Side-chain edits in a minibinder against a peptidase inhibitor family I36 protein

The site on this peptidase inhibitor family I36 protein mixes aromatic and aliphatic side chains with histidines, charged groups and exposed backbone. An 88-residue minibinder must cover the nonpolar patches without stranding the polar groups between them. Every structure and outcome here reflects a computational model's view of the interface, and none is a laboratory measurement.

Target sequence: MPSRAAAWECDHGWFCAYDGPHGTQRLTAIYPSACGQIVNIGLEGKGDKMSSYWNRSDRAIWFLNWTGSTWDTLFVTGKYGHQYTVPSHADNKIDAIQLHCIP

Starting binder: DDDDDDDELDESDNEILNRIGNALAEFMKDLPPEDQKFVKSMMARVFYAAPSAEEALKEFKEAAKEQKNTDVAEKLLEIIEKVIKEEE

Structure prediction before any mutation:
């Protein structure tokens, strides 16, 4: 199977994060459940690795860094947003995401 | 109905909305906690509802008119309008 066929693996309705840029080497796929749910990807040994993402969910996504005591917001993307490479200030710093519900 | 199978933004809207998100995250960094909560609630309302940068700006303008914290709301609108103008 060609390596390009593996890029941007993400089912409709999911948020998907990748270790590589341009949707390569998927780290995690998260299906939203609770409103305001925080998923800590650092606990799975995957923190600081996100280089790209594709949000196929209808949730706004908050990208969070753990400061040692609080969650610091690095950036936010809206529903259906994606980035080929995360912003440089967030590269290798994203420990968690928060998935916001539609009011 | 429309956009039912589209879970992708137009590339220009995607870029603009991501730039707005970045700029607002940076803006709220040094704000007091209460003002940070205000900015977060505005972003959640707008980014959740708006399918485009144009609609996001429209939603921000309406929300800003309703809010008690007018000074921060005006600064948010300036940031958003600046980002949108730069992306023409």
């Amino acid at each position: 199977m060609p390596s390009r066929a593996a890029a941007w693996e993400c089912d409709h309705g999911w948020f998907c994060a990748y270790d590589g840029p341009h949707g390569t080497q998927r780290l995690t796929a998260i299906y939203p459940s609770a409103c305001g749910q925080i998923v800590n990807i650092g606990l799975e040994g995957k923190g600081d690795k996100m280089s790209s993402y594709w949000n196929r969910s209808d949730r706004a996504i908050w990208f969070l860094n753990w400061t040692g005591s609080t969650w610091d917001t690095l950036f936010v993307t809206g529903k259906y947003g994606h980035q080929y490479t995360v912003p440089s200030h967030a590269d290798n710093k994203i420990d968690a995401i928060q998935l916001h519900c539609i009011p | 109905d429309d956009d039912d199978d589209d879970d992708e933004l137009d590339e220009s809207d995607n870029e603009i909305l991501n730039r707005i998100g970045n700029a607002l995250a940076e803006f709220m960094k040094d704000l007091p906690p209460e003002d940070q909560k205000f900015v977060k609630s505005m972003m959640a309302r707008v980014f959740y509802a708006a399918p485009s940068a144009e609609e996001a700006l429209k939603e921000f303008k309406e929300a800003a008119k309703e809010q008690k914290n007018t000074d921060v709301a005006e600064k948010l609108l300036e940031i958003i309008e600046k980002v949108i103008k730069e992306e023409e």

Each round edits the baseline, the best design so far, and only predicted improvements are carried forward. Edited residues are always the binder's, and the partners they touch are the target's.

Round 1 puts threonine in place of Ala44, which touches target His100, and glutamate in place of Tyr48, which touches Asp58, Cys101 and Ile102, both on the second helix. Predicted affinity is raised, and both edits enter the baseline. Thr44 hydrogen-bonds to target Trp62 and extends to Cys101 and Ile102, while Glu48 hydrogen-bonds to Lys79 and the Ile102 backbone. These polar links may explain the gain, though neither edit is isolated.

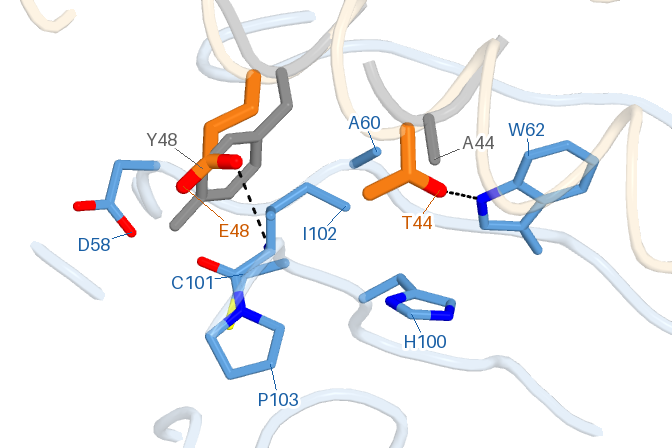
Glutamate in place of Tyr48 and threonine in place of Ala44, with old side chains gray, new ones orange, and target residues including Asp58, Trp62, His100 and Ile102 blue. Only one of the repeated predictions is pictured each time, with dashes for its possible hydrogen bonds; the discussion ignores those that don't recur across predictions.

Round 2 places glycine at Asp2 and phenylalanine at Glu26, neither of which has a lasting partner. Binding is computed to be stronger than the baseline's, and both edits are kept. Gly2 remains free, but Phe26, on the first helix, meets target His89, plausibly adding a favorable contact between rings.

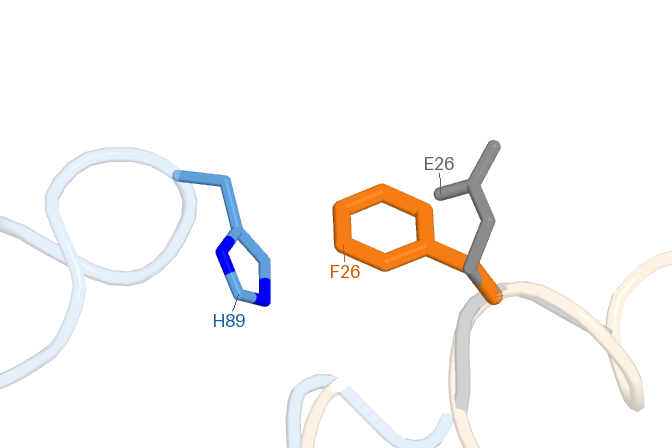
Phenylalanine in place of Glu26, with target His89.

Round 3 has proline in place of the unengaged Asp3, asparagine in place of Ser41, which grazes target Ile102, and glutamate in place of Ala49, which grazes Lys79. The prediction is probably a neutral change, so the baseline stands. Pro3 settles against target Trp8, Trp54 and His82, Asn41 finds no partner, and the Glu49 backbone bonds to Lys79. Binder Asp7 loses its hydrogen bond to His12 and salt bridge to Arg56, perhaps cancelling the gains.

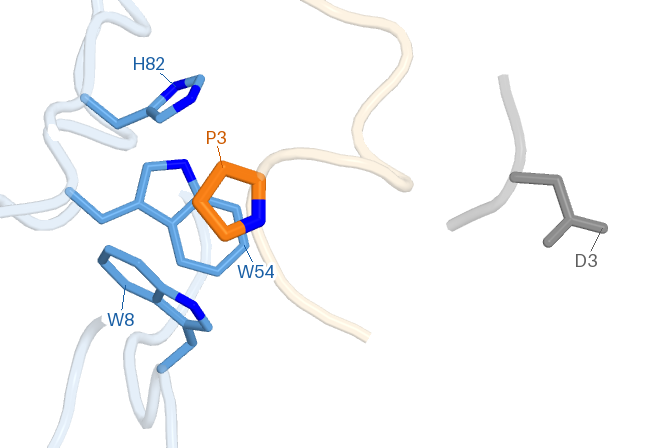
Proline in place of Asp3, with the old binder overlaid on the new pose, by target Trp8, Trp54 and His82.

Round 4 puts threonine in place of Asp7, partner to target His12, Arg56 and Tyr80, and asparagine in place of Phe47, which lies against Val76 and Gly78 and shares a backbone hydrogen bond with Lys79. The pair is predicted to be a large setback. No reliable bound arrangement emerges; losing the ring's nonpolar cover or the aspartate's charge could be responsible.

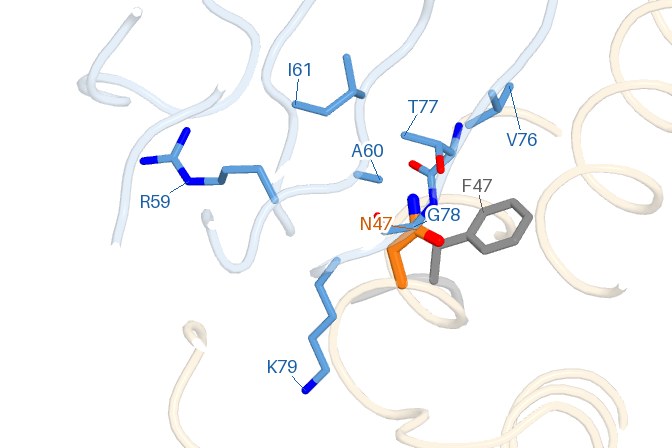
Asparagine in place of Phe47, overlaid on the earlier pose, by target Val76, Gly78 and Lys79.

For round 5, consider asparagine in place of Leu9, which touches target Tyr80, and tyrosine in place of Phe47, beside Val76 and Gly78. Modelled affinity is sharply lowered, and the binder cannot be placed with confidence. Both edits add polarity to nonpolar contacts, so even a hydroxyl may be unwelcome at position 47, although Asn9 could account for the loss.

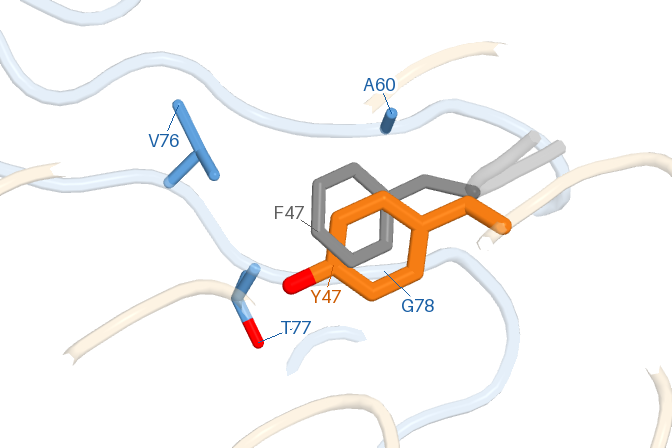
Tyrosine in place of Phe47, with target Ala60, Val76 and Gly78.

Round 6 combines proline in place of the free Asp3, asparagine in place of Ser41, near target Ile102, and isoleucine in place of Asn22, which brushes Phe75, Pro87 and His89. Predicted binding is stronger, and all three join the baseline. Pro3 again meets target Trp8, Trp54 and His82, Asn41 hydrogen-bonds to His100, and Ile22 rests against Pro87 and His89. Comparison with round 3 points to isoleucine filling a nonpolar patch, though the absence of Glu49 may also matter.

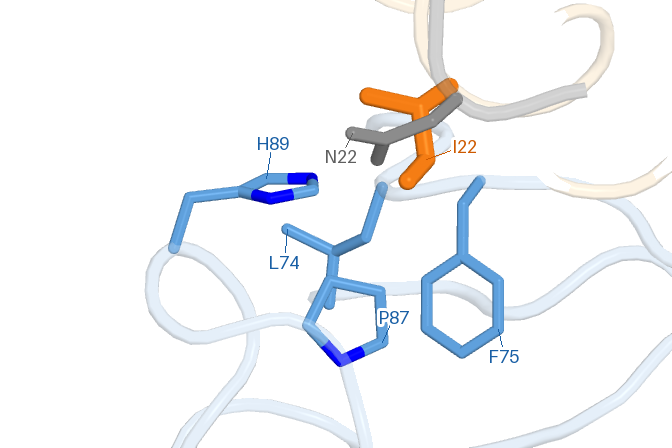
Isoleucine in place of Asn22, with target Phe75, Pro87 and His89.

Round 7 has isoleucine in place of Leu9, against target Tyr80, and proline in place of Thr70, away from the interface in the fourth helix. The model suggests a worse binder. Ile9 still touches Tyr80, but binder Glu48 loses the salt bridge it makes in the baseline with target Arg59. Proline may disturb its helix, an effect the contacts cannot establish.

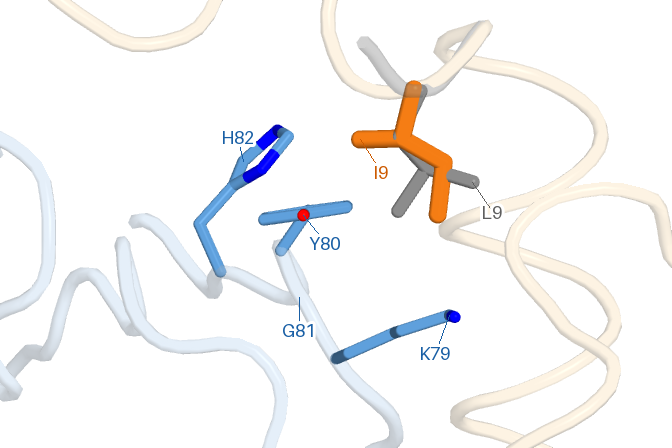
Isoleucine in place of Leu9, with target Tyr80.

Round 8 puts glutamate in place of Asp6, against target Trp54, glycine in place of Glu8, against Tyr80, and arginine in place of Asn14, which hydrogen-bonds to the side chain and backbone of His82. A large setback is predicted. Glu6 gains a salt bridge to target Arg56 and a hydrogen bond to Trp54, but Gly8 touches nothing, and neither Arg14 nor binder Glu11 keeps a hydrogen bond to His82. That lost network probably outweighs the additions.

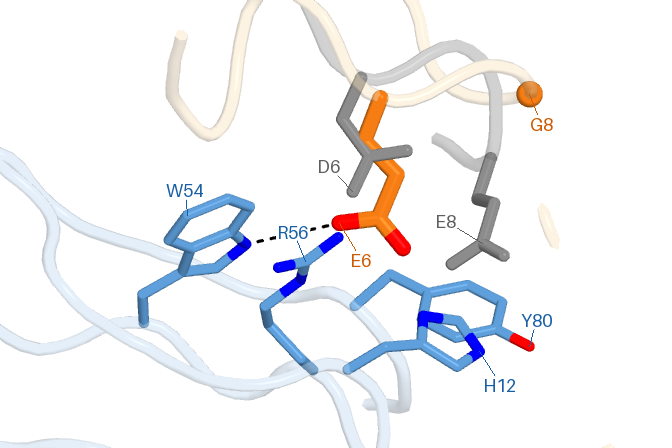
Glutamate in place of Asp6 and glycine in place of Glu8, with target Trp54, Arg56 and Tyr80.

For round 9, consider arginine in place of Asn14, partner to target His82, glutamate in place of Ala49, near Lys79, and leucine in place of the unengaged Glu59. Computed affinity is lowered. Arg14 reaches instead to target Gly81 and the Lys79 backbone, while the other two add no contact, and binder Glu8 and Leu9 leave Tyr80. Arginine seems too long to reproduce asparagine's bonds.

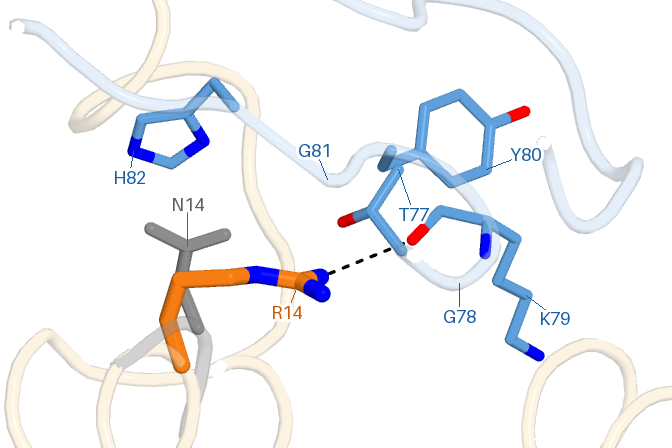
Arginine in place of Asn14, with target Lys79, Gly81 and His82.

Round 10 has alanine in place of Ile22, against target Pro87 and His89, and lysine in place of Met43, against Trp62. Binding is predicted to be far weaker, with no dependable model of the complex. Shrinking one nonpolar contact and charging another are both plausible causes.

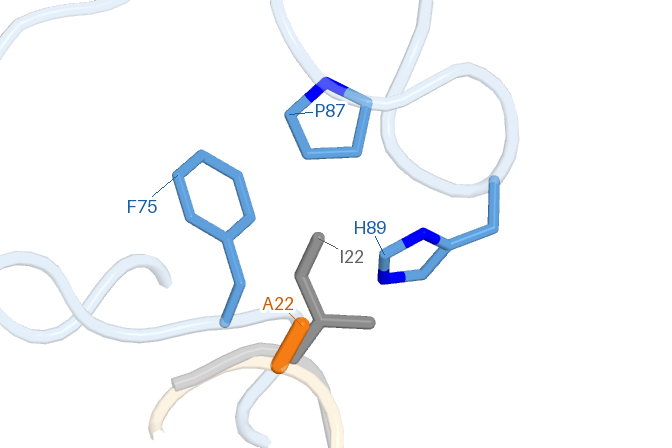
Alanine in place of Ile22, overlaid on the earlier pose, by target Phe75, Pro87 and His89.

Round 11 puts glutamate in place of both Asp4, hydrogen-bonded to target Tyr84, and Ile22, against Pro87 and His89. By prediction, this is probably a worse binder. Glu4 only skims Tyr84, while Glu22 keeps isoleucine's partners and hydrogen-bonds to His89. That bond may not repay the cost of partly burying a charge.

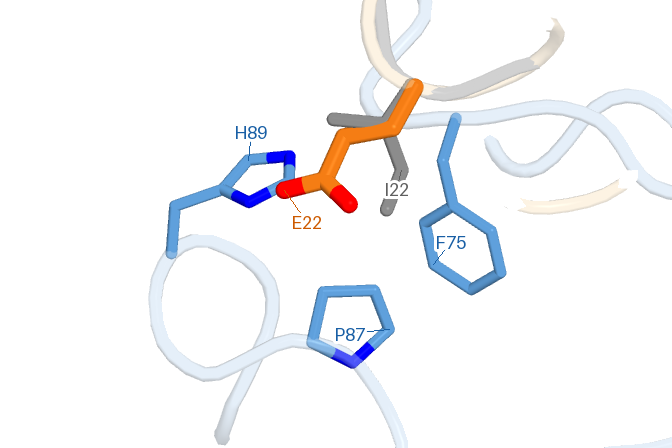
Glutamate in place of Ile22, with target Pro87 and His89.

Round 12 has glutamine in place of Asn18, hydrogen-bonded to target Thr77 and the His82 backbone, arginine in place of Leu24, against Trp62, and glutamine in place of Glu48, salt-bridged to Arg59. The set is likely a large setback in predicted binding. The model finds no trustworthy placement, so the longer amide, the added charge and the removed charge all remain suspects.

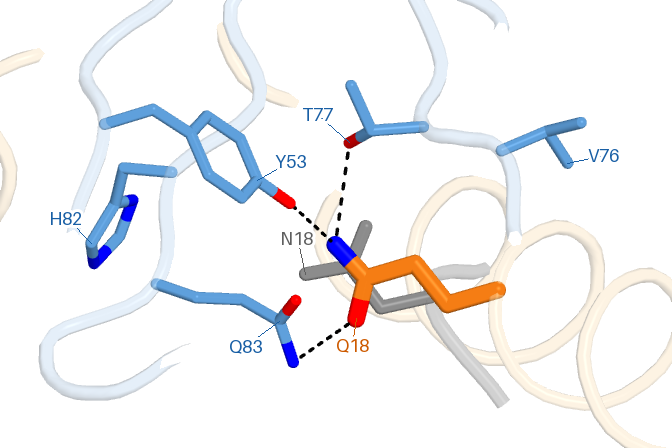
Glutamine in place of Asn18, with target Thr77, His82 and Gln83.

For round 13, consider glutamate in place of Asp6, leucine in place of Glu8 and arginine in place of Asn14, whose partners are target Trp54, Tyr80 and His82 respectively. Expected affinity is greatly lowered. Glu6 pairs with target Arg56 and Leu8 retains Tyr80, yet the hydrogen bonds to His82 from binder positions 11 and 14 vanish. As the result resembles round 8, the shared edits are the likelier cause.

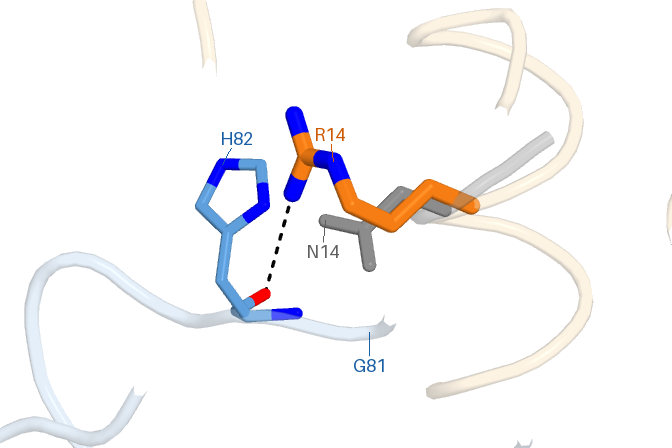
Arginine in place of Asn14, with target Gly81 and His82.

Round 14 puts leucine in place of Asp1, which grazes target Trp8, aspartate in place of Glu8, against Tyr80, and asparagine in place of Ala25, against Thr73 and Leu74. Modelled binding is weaker. Leu1 stays peripheral, Asp8 bonds to target His12, and Asn25 bonds to Thr73 and the Leu74 backbone. Binder Leu24 leaves Trp62, hinting that the larger residue displaces the helix.

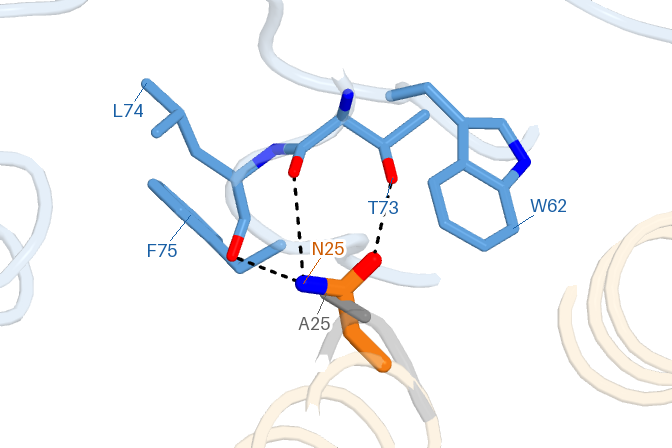
Asparagine in place of Ala25, with target Trp62, Thr73 and Leu74.

Round 15 has glycine in place of Asp4, bonded to target Tyr84, proline in place of Ala25, against Thr73 and Leu74, and threonine in place of the noncontacting Ile79. The prediction is probably a worse binder. Gly4 loses the bond, and although Pro25 adds target Phe75, binder Phe26 leaves His89 and Met43 leaves Trp62. Proline may distort the first helix.

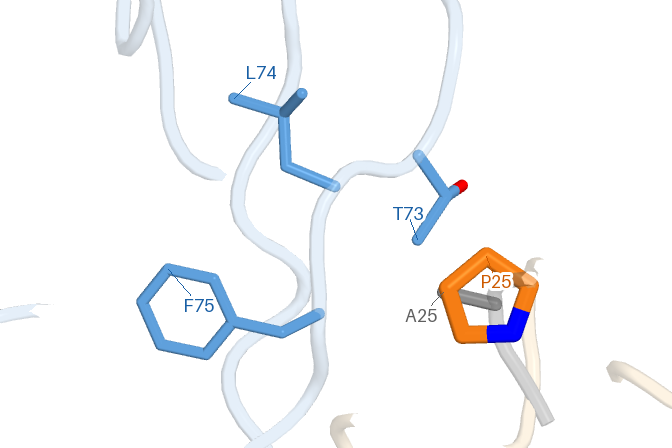
Proline in place of Ala25, with target Thr73, Leu74 and Phe75.

Round 16 puts isoleucine in place of Pro3, against target Trp8, Trp54 and His82, and lysine in place of both Glu8, against Tyr80, and Ala50, near Lys79. A large setback is computed. Ile3 keeps proline's partners, but Lys8 only brushes Tyr80 and His82, and Lys50 has no partner. Added positive charge near the target's basic residues, or a more flexible loop, may be responsible.

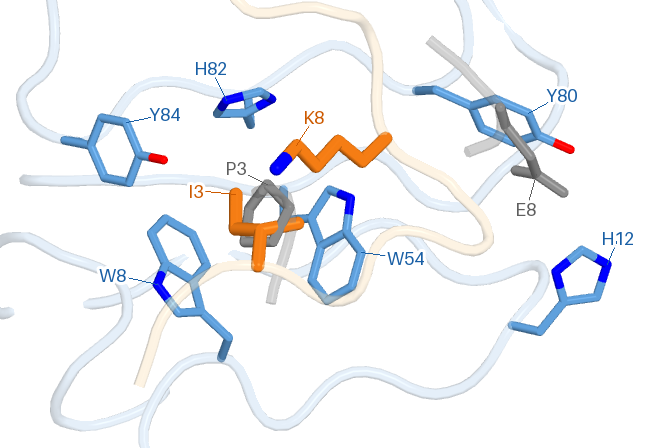
Isoleucine in place of Pro3 and lysine in place of Glu8, with target Trp8, Trp54, Tyr80 and His82.

For round 17, consider glutamine in place of Ile22, against target Pro87 and His89, and isoleucine in place of Phe47, against Val76 and Gly78. Predicted affinity is greatly lowered. Gln22 keeps both partners but is more polar, while Ile47 retains only Gly78, suggesting that a branched chain cannot replace the flat ring.

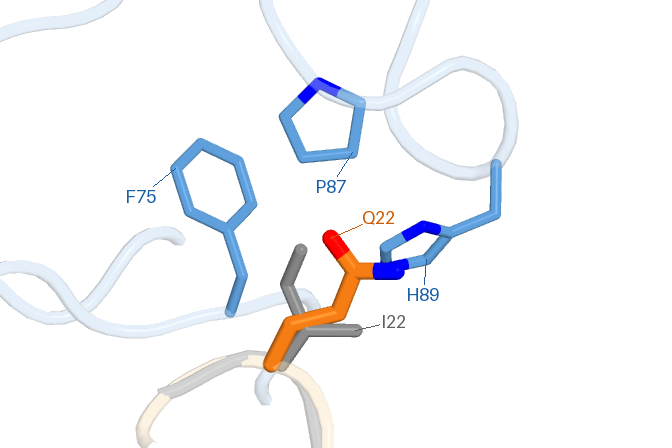
Glutamine in place of Ile22, with target Phe75, Pro87 and His89.

The best design is the round 6 baseline, carrying Gly2, Pro3, Ile22, Phe26, Asn41, Thr44 and Glu48. It is predicted to bind far better than the start, with a confidently modelled interface.

Final binder: DGPDDDDELDESDNEILNRIGIALAFFMKDLPPEDQKFVKNMMTRVFEAAPSAEEALKEFKEAAKEQKNTDVAEKLLEIIEKVIKEEE

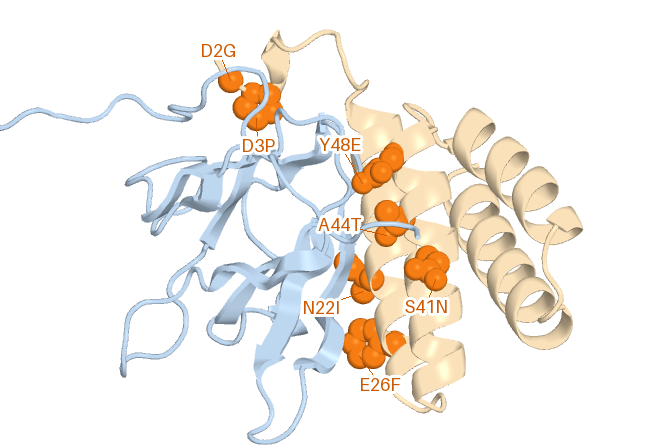
The final complex, with the target pale blue, the binder pale orange and side chains that differ from the start as orange spheres.

Although no edit is tested alone, the predictions favor nonpolar cover from binder Phe47 over target Val76 and Gly78, Ile22 and Phe26 around His89, and Leu24 and Met43 against Trp62, with a small alanine at position 25. They favor short amides at binder positions 14 and 18 for target His82 and Thr77, a hydroxyl at 44 for Trp62, and a carboxylate at 48 near Arg59. In the binder's leading loop, Pro3, Asp4 and Leu9 suit the target's aromatic rings. The predictions argue against arginine at 14, small or polar residues at 22, replacing Phe47, proline within helices, and new hydrogen bonds gained at the expense of existing nonpolar contacts.